# A minibinder for an SCP2 domain-containing protein

The target is an SCP2 domain-containing protein from Alphaproteobacteria: MKFIKNIKKSVNSKTELVNKGKWVTLKFVLGVNEKDFIFTINSGKIVSIEKRKVDTDTGLFKISASLNSWQKHWLHMPPRDFHDLFAMLSKKIVKIEGNILPLMQNLQYFKDIIASIRNDKVND

The starting binder is: DLKEEVIRLFEEAIKLLKEIEEDEFGFSESLEEQIKKLKKQFKKNPFSKKQKKSMKQFLKDLIDILREEQ

Backbone model:
């Protein structure tokens, strides 16, 4: 649950990331264990992230994995097979459902927003 | 040409997908059938340069994991 608030804050504070998705206006679903979180995106900015309450509340596509898998993905140094969406797909750690065209069109944007809370300790 | 390059990547991905079982990845429907549909959409509709580059990277990443599955 805390990761949801942190993703919205992290993405929306990064002007370059928001701009990378400036043509992205859609809903998609992030699945974490048996819970679904609906992301509403307007021009690359996350407007809201809401836990799905009814089956008809959905998005164009869904990306899902266990909480444990997402926690590994969000480590500063993710383990092998958890570092990249395609590595996770290859090992069936992640499942993708629905219309993948928006994901193909904006691959790096979606990778970056999902990974946005990966610990970015800066020692400047 | 970027469009022709993306089409060739679609074709390579489809070729590799024919050689594996459909249940090998975490997609809810046949990945081969999805990629075939997307190739048709790509050929039929205009896409921006930025969209084509993203689709190119998606297909390259997909091909890389398909080649490692053998």
């Amino acid at each position: 649950m805390k990761f949801i608030k942190n993703i919205k804050k992290s993405v929306n504070s990064k002007t370059e990331l928001v701009n990378k998705g400036k043509w992205v206006t859609l809903k998609f679903v992030l699945g974490v264990n048996e819970k679904d979180f609906i992301f509403t995106i307007n021009s690359g900015k996350i407007v809201s992230i809401e836990k799905r309450k009814v089956d008809t509340d959905t998005g164009l596509f869904k990306i899902s994995a266990s909480l444990n898998s997402w926690q590994k993905h969000w480590l500063h140094m993710p383990p092998r097979d958890f570092h990249d969406l395609f590595a996770m797909l290859s090992k069936k750690i992640v499942k993708i459902e629905g219309n993948i065209l928006p994901l193909m069109q904006n691959l790096q944007y979606f990778k970056d927003i999902i990974a946005s809370i990966r610990n970015d300790k800066v020692n400047d | 040409d970027l469009k022709e390059e993306v089409i060739r990547l679609f074709e390579e991905a489809i070729k590799l997908l024919k050689e594996i079982e459909e249940d090998e990845f975490g997609f809810s429907e046949s990945l081969e059938e999805q990629i075939k549909k997307l190739k048709k959409q790509f050929k039929k509709n205009p896409f921006s340069k930025k969209q084509k580059k993203s689709m190119k990277q998606f297909l390259k990443d997909l091909i890389d994991i398909l080649r490692e599955e053998q």

All structures and binding effects here are inferred by computation, not observed in experiments.

## Along helix 3

The first design has valine in place of the binder's Ile65, in helix 3. Predicted call: binding is about the same. Valine covers the target's Phe86 and Ser90 as isoleucine does, so the extra carbon seems dispensable. The starting binder remains the parent.

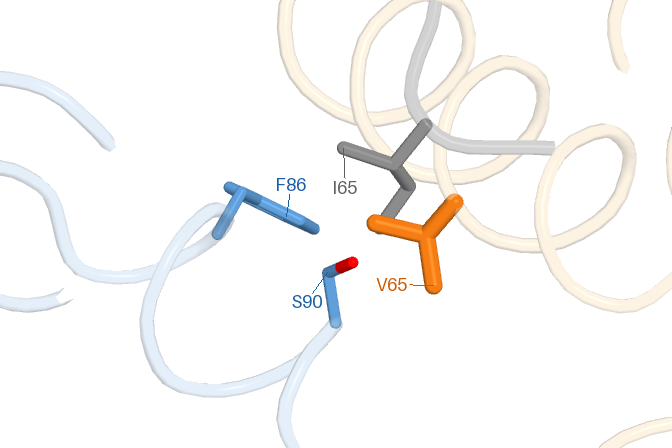
Valine in place of Ile65 near the target's Phe86 and Ser90, with the old side chain gray, the new one orange and target residues blue. Only one of the repeated predictions is pictured each time, with dashes for its possible hydrogen bonds; only those that persist from model to model count as bonds in the text.

Following tyrosine in place of Gln34 (helix 2) and tryptophan in place of both Phe47 (a loop) and Ser54 (helix 3), the target is expected to be bound far worse. No reliable pose emerges. In the parent, Gln34 grazes the target's Gly98 and Ile100, Phe47 rests on Leu101, and Ser54 hydrogen-bonds to the target backbone from Met104 to Leu107. Tryptophan may crowd that turn, but no mutation is tested alone. None is kept.

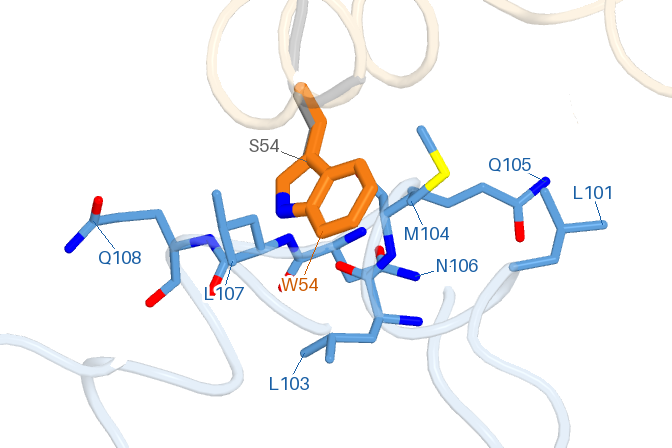
Tryptophan in place of Ser54, laid onto the parent's pose, with the target's Leu101 and Leu103 through Gln108.

With arginine in place of Lys50, in helix 3, predicted binding improves. Lysine only brushes the target's Gln105, whereas arginine lies against Trp23 and hydrogen-bonds to Asn106. Its longer reach and flat guanidinium group plausibly suit this aromatic and polar edge. This design becomes the parent.

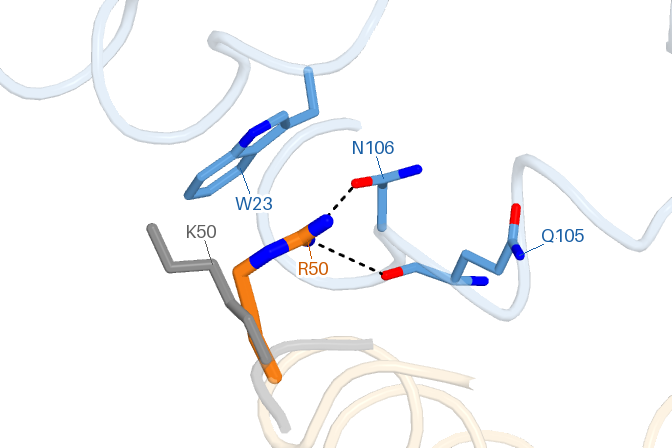
Arginine in place of Lys50, with the target's Trp23, Gln105 and Asn106.

## The first loop and the face around Phe86

The binder receives asparagine in place of Phe25, in the loop after helix 1. The predicted outcome is a steep decline. Phenylalanine lightly touches the target's Leu89, and asparagine lightly touches Leu89 and Lys92. Such faint contacts hardly explain the drop, though the loop may need a nonpolar residue here. Phe25 stays.

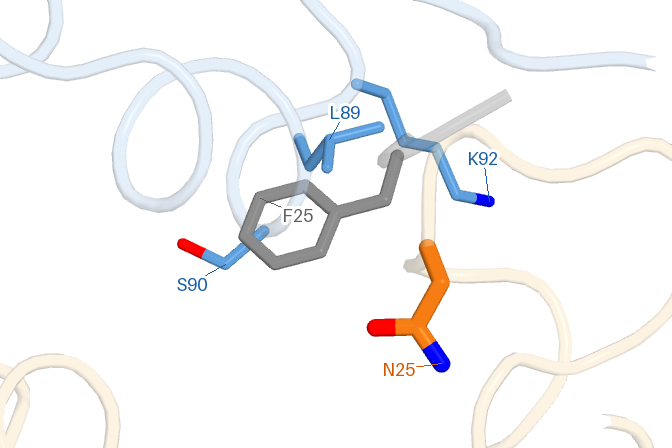
Asparagine in place of Phe25, the old binder laid onto the new pose, with the target's Leu89, Ser90 and Lys92.

In the variant with glutamate in place of Leu62, in helix 3, modelled recognition is far poorer, with no dependable pose. Leucine only grazes the target's Phe86, so the cost may come from burying a charge or disturbing the binder's core. The parent stands.

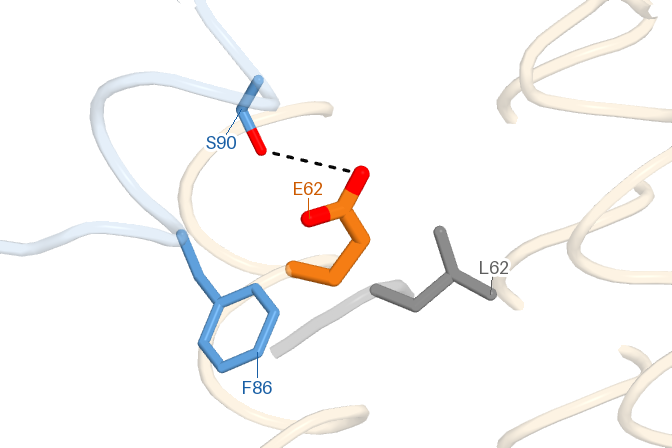
Glutamate in place of Leu62, with the target's Phe86 and Ser90.

Next is tryptophan in place of Phe58, also in helix 3. Predicted call: binding is greatly reduced. Phenylalanine sits among the target's Phe86, Leu103, Met104 and Leu107, and tryptophan trades Leu103 for Ile100. The binder's Phe47 gains contact with Leu101, but its Ser54 loses the bond to the Asn106 backbone. The larger ring probably fits this hydrophobic site poorly, and it is dropped.

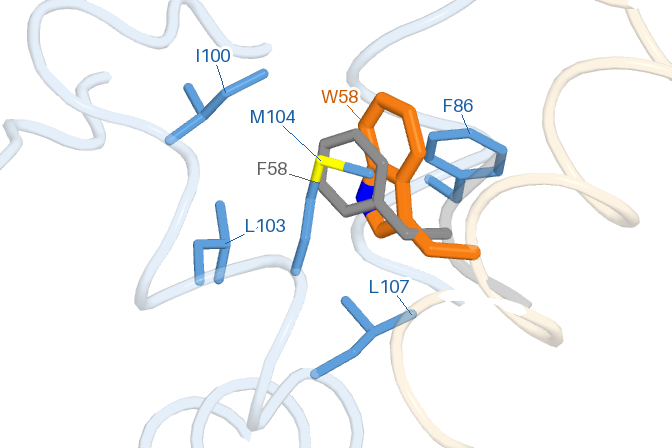
Tryptophan in place of Phe58, with the target's Phe86, Ile100, Leu103, Met104 and Leu107.

Following isoleucine in place of Phe25, the target is expected to be bound better than by the parent. Isoleucine itself only skims the target's Leu89, Ser90 and Lys92. However, the binder's Gly26 gains a backbone hydrogen bond with Leu89, and its Phe27 now reaches Phe86. A compact, nonpolar side chain may let the loop settle in a way that neither phenylalanine nor asparagine does. This is the new parent.

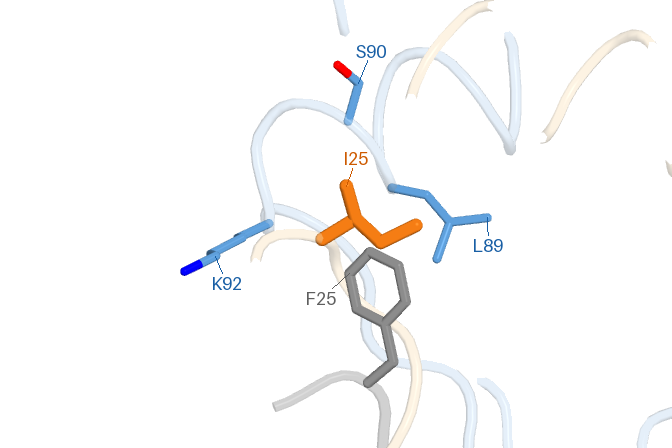
Isoleucine in place of Phe25, the old binder laid onto the new pose, with the target's Leu89, Ser90 and Lys92.

With tyrosine in place of Phe58, predicted binding weakens sharply. The ring loses the target's Ile100, which phenylalanine reaches in this parent. The binder's Phe27 also leaves Phe86, and its Glu68 loses a hydrogen bond to Ser90. As with tryptophan, the site seems to resist a larger ring bearing a polar group. Phe58 stays.

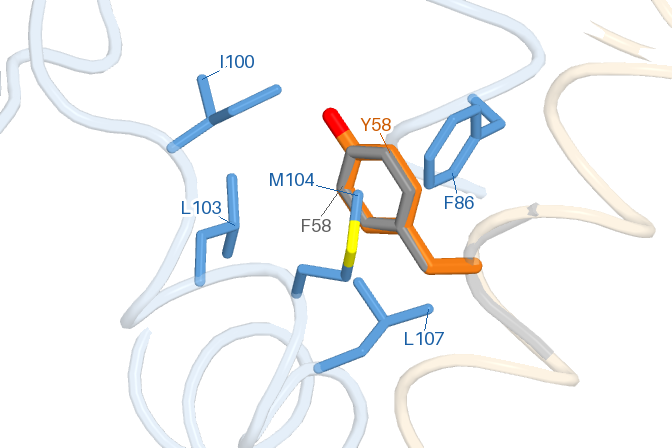
Tyrosine in place of Phe58, with the target's Phe86, Ile100, Leu103, Met104 and Leu107.

## The loop backbone and its neighbours

The binder receives asparagine in place of Gly26, lysine in place of Leu38 and asparagine in place of Asp61. The predicted outcome is a large decline, without a trustworthy pose. In the parent, Gly26 makes backbone bonds with the target's Leu89 and Ile96, Leu38 in helix 2 covers Ile100 and Leu101, and Asp61 in helix 3 rests on Phe86 and forms a salt bridge with Lys111. A stiffer loop, a charge on a greasy patch or the missing salt bridge could each contribute. All are discarded.

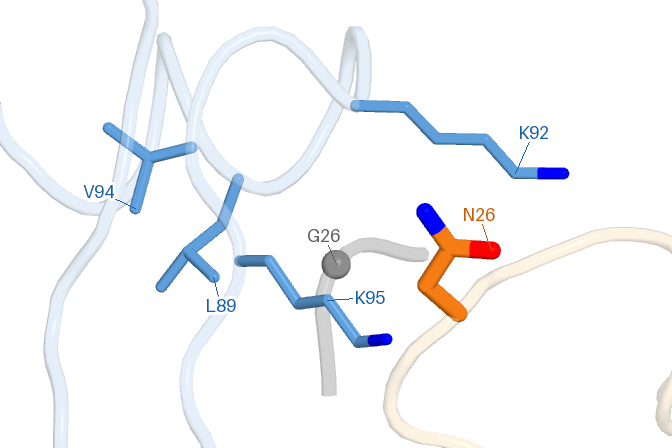
Asparagine in place of Gly26, laid onto the parent's pose, with the target's Leu89, Lys92, Val94 and Lys95.

In the variant with glutamine in place of Gly26, tyrosine in place of Ser28 and leucine in place of Ser54, modelled recognition is much poorer and the pose is uncertain. The parent's Gly26 and Ser28 pair with the target's strand at Ile96, where bulk may interfere. Leucine also lacks the hydroxyl that Ser54 offers the target backbone. These effects cannot be separated, and the parent stands.

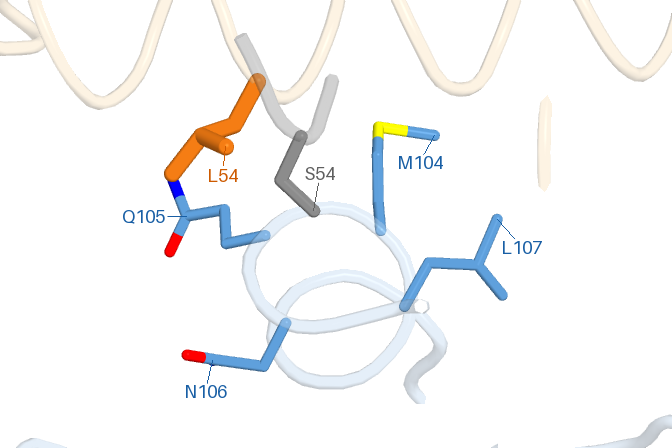
Leucine in place of Ser54, with the target's Met104, Gln105, Asn106 and Leu107.

The next design has tyrosine in place of Glu24, in the same loop as Gly26. Predicted call: binding falls steeply, and no convincing pose appears. Glutamate makes only glancing contact with the target's Lys92, which explains little. Lost charge attraction or an altered loop shape are possibilities. Glu24 stays.

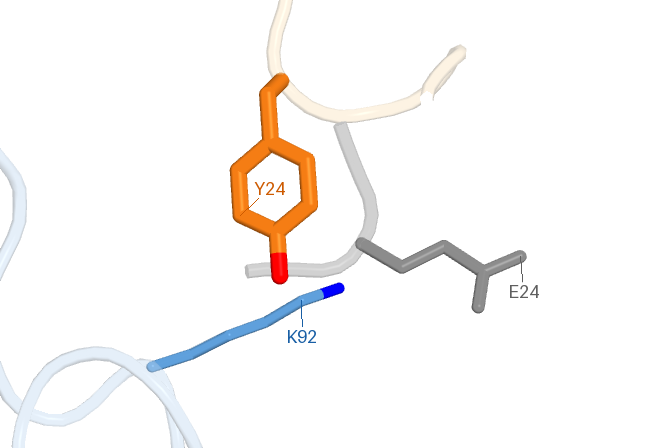
Tyrosine in place of Glu24, laid onto the parent's pose, with the target's Lys92.

Following lysine in place of Glu24, valine in place of Ile25 and tryptophan in place of Phe58, the target is expected to be bound far worse, again without a settled pose. Lysine brings a like charge near the target's Lys92, and valine shortens a side chain that skims Leu89. Tryptophan was already costly alone in an earlier parent, so little can be said about the loop mutations. None is carried forward.

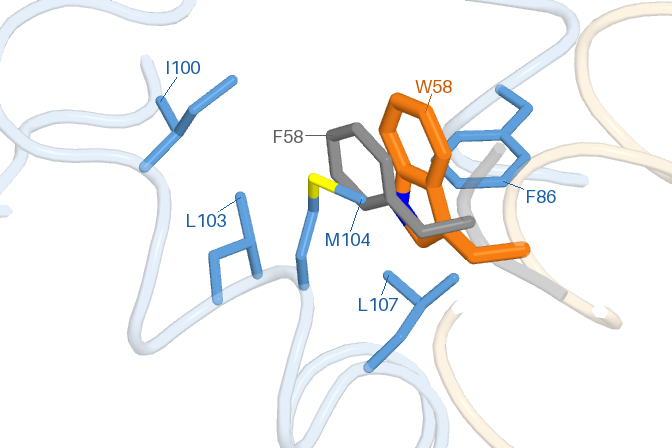
Tryptophan in place of Phe58, with the target's Phe86, Ile100, Leu103, Met104 and Leu107.

## Around the target's Met104 and Gln105

With glutamine in place of Glu24, tyrosine in place of Phe47 and histidine in place of Met55, predicted binding weakens. Positions 24 and 47 touch the target only lightly, before and after. Histidine, in helix 3, still lies against the target's Met104 and Gln105 but lacks Met55's backbone bond with Met104. The binder also loses Gln51's contact with Gln105, Leu59's with Met104 and Glu68's with Ser90. Helix 3 may be seated less well, though no single mutation can be blamed. The parent is unchanged.

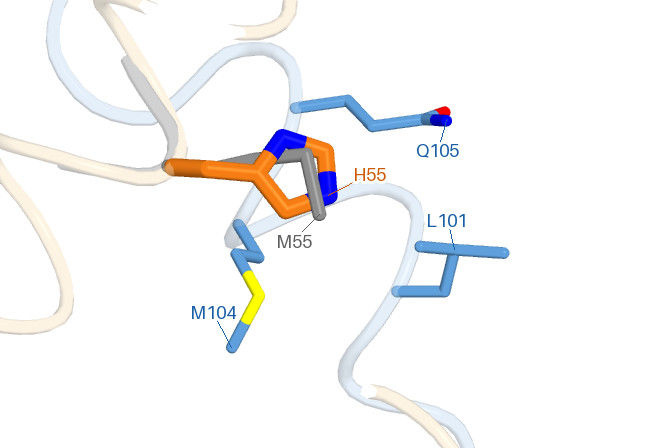
Histidine in place of Met55, with the target's Leu101, Met104 and Gln105.

The binder receives arginine in place of Phe10, in helix 1. The predicted outcome is a severe decline, with no reliable pose. Phenylalanine lies against the target's Met104, and a charge probably suits neither that contact nor the binder's own packing. Phe10 stays.

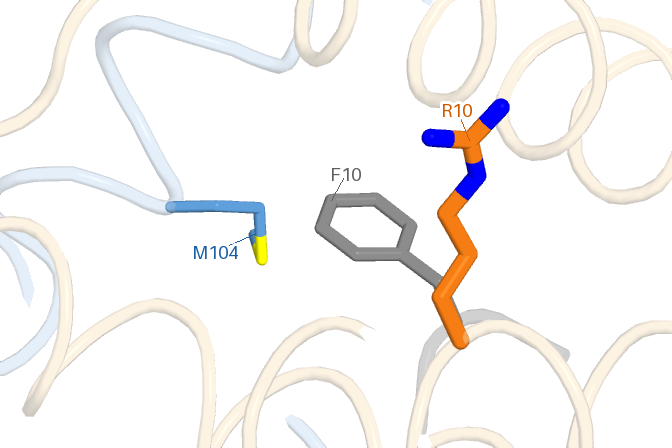
Arginine in place of Phe10, with the target's Met104.

In the variant with glutamine in place of Leu59, in helix 3, modelled recognition is far poorer. Leucine touches the target's Met104, while glutamine holds no lasting contact. The binder's Phe47 gains Gln105, but its Phe27 loses Phe86 and its Glu68 loses Ser90. Met104 again appears to need nonpolar surroundings, and the mutation is dropped.

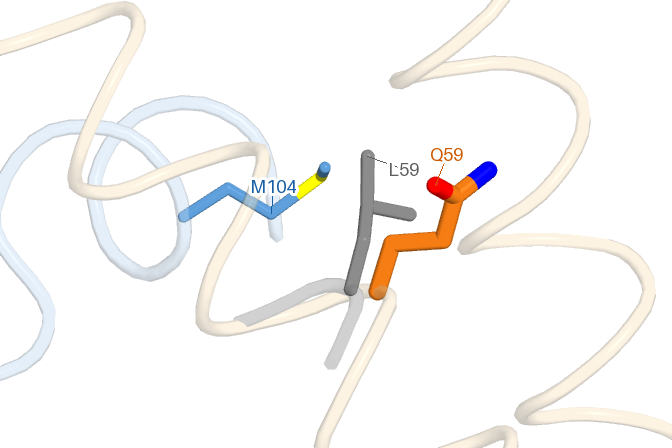
Glutamine in place of Leu59, with the target's Met104.

Next is phenylalanine in place of Arg50. Predicted call: binding is about the same. Arginine's contacts with the target's Trp23 and Asn106 give way to light touches on Lys20, Gln105 and Asn106. Those arginine contacts therefore seem replaceable, and the contacts alone do not explain the tie. Arg50 is retained.

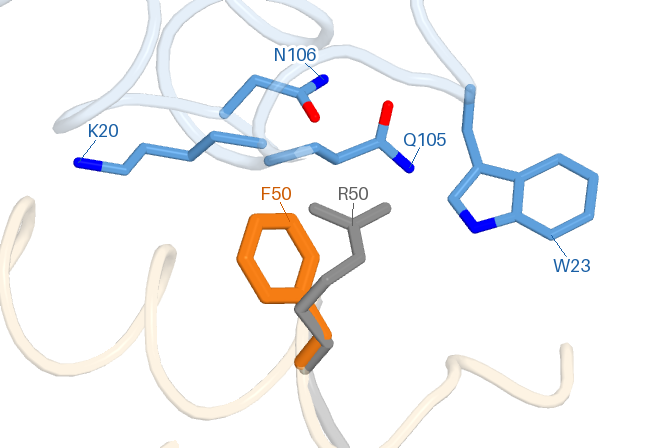
Phenylalanine in place of Arg50, with the target's Lys20, Trp23, Gln105 and Asn106.

Following serine in place of Glu29, leucine in place of Ile35 and isoleucine in place of Leu38, the target is expected to be bound better. Loop position 29 makes no steady contact either way. In helix 2, Ile35 only grazes the target's Ile100, whereas leucine packs against Met104, and position 38 keeps Ile100 and Leu101. The binder's Leu31 gains Ile100, while its Glu68 loses Ser90. Closer hydrophobic packing is a plausible cause, but the credit belongs to the set, which is carried forward whole.

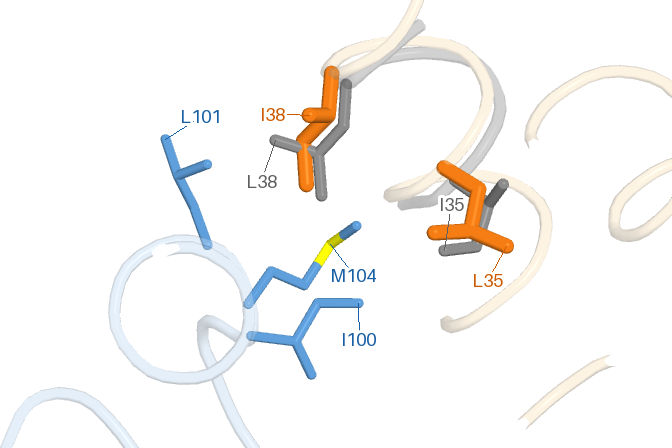
Isoleucine in place of Leu38 and leucine in place of Ile35, with the target's Ile100, Leu101 and Met104.

## What the target wants

The best design combines Ile25, Ser29, Leu35, Ile38 and Arg50. It is predicted to bind far better than the start, with a confidently modelled interface.

Its sequence is: DLKEEVIRLFEEAIKLLKEIEEDEIGFSSSLEEQLKKIKKQFKKNPFSKRQKKSMKQFLKDLIDILREEQ

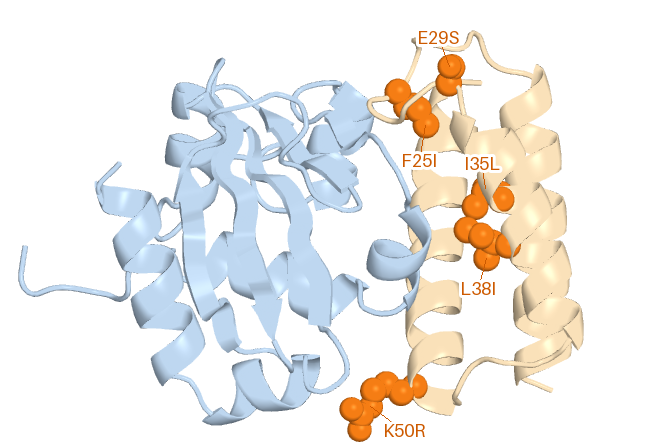
The whole final complex, with the target pale blue, the binder pale orange and side chains that differ from the start as orange spheres.

The predictions favor a hydrophobic centre. The binder's Phe10, Leu35, Met55 and Leu59 surround the target's Met104, while its Phe27, Leu31 and Ile38 cover Ile100. Binder position 58 prefers phenylalanine to tyrosine or tryptophan. Arginine at 10, glutamine at 59 and glutamate at 62 are each changes to avoid.

Backbone hydrogen bonds flank this centre. The binder's Gly26 and Ser28 pair with the target's Ile96, and its Ser54 meets the backbone from Met104 to Leu107. Keeping these residues small, and keeping Asp61 opposite the target's Lys111, looks prudent, although each was changed only in combination.

In the binder's loop, the predictions favor isoleucine at 25 over phenylalanine or asparagine, and glutamate at 24 over tyrosine. The edges allow more choice: position 50 accepts arginine or phenylalanine, and position 65 accepts isoleucine or valine.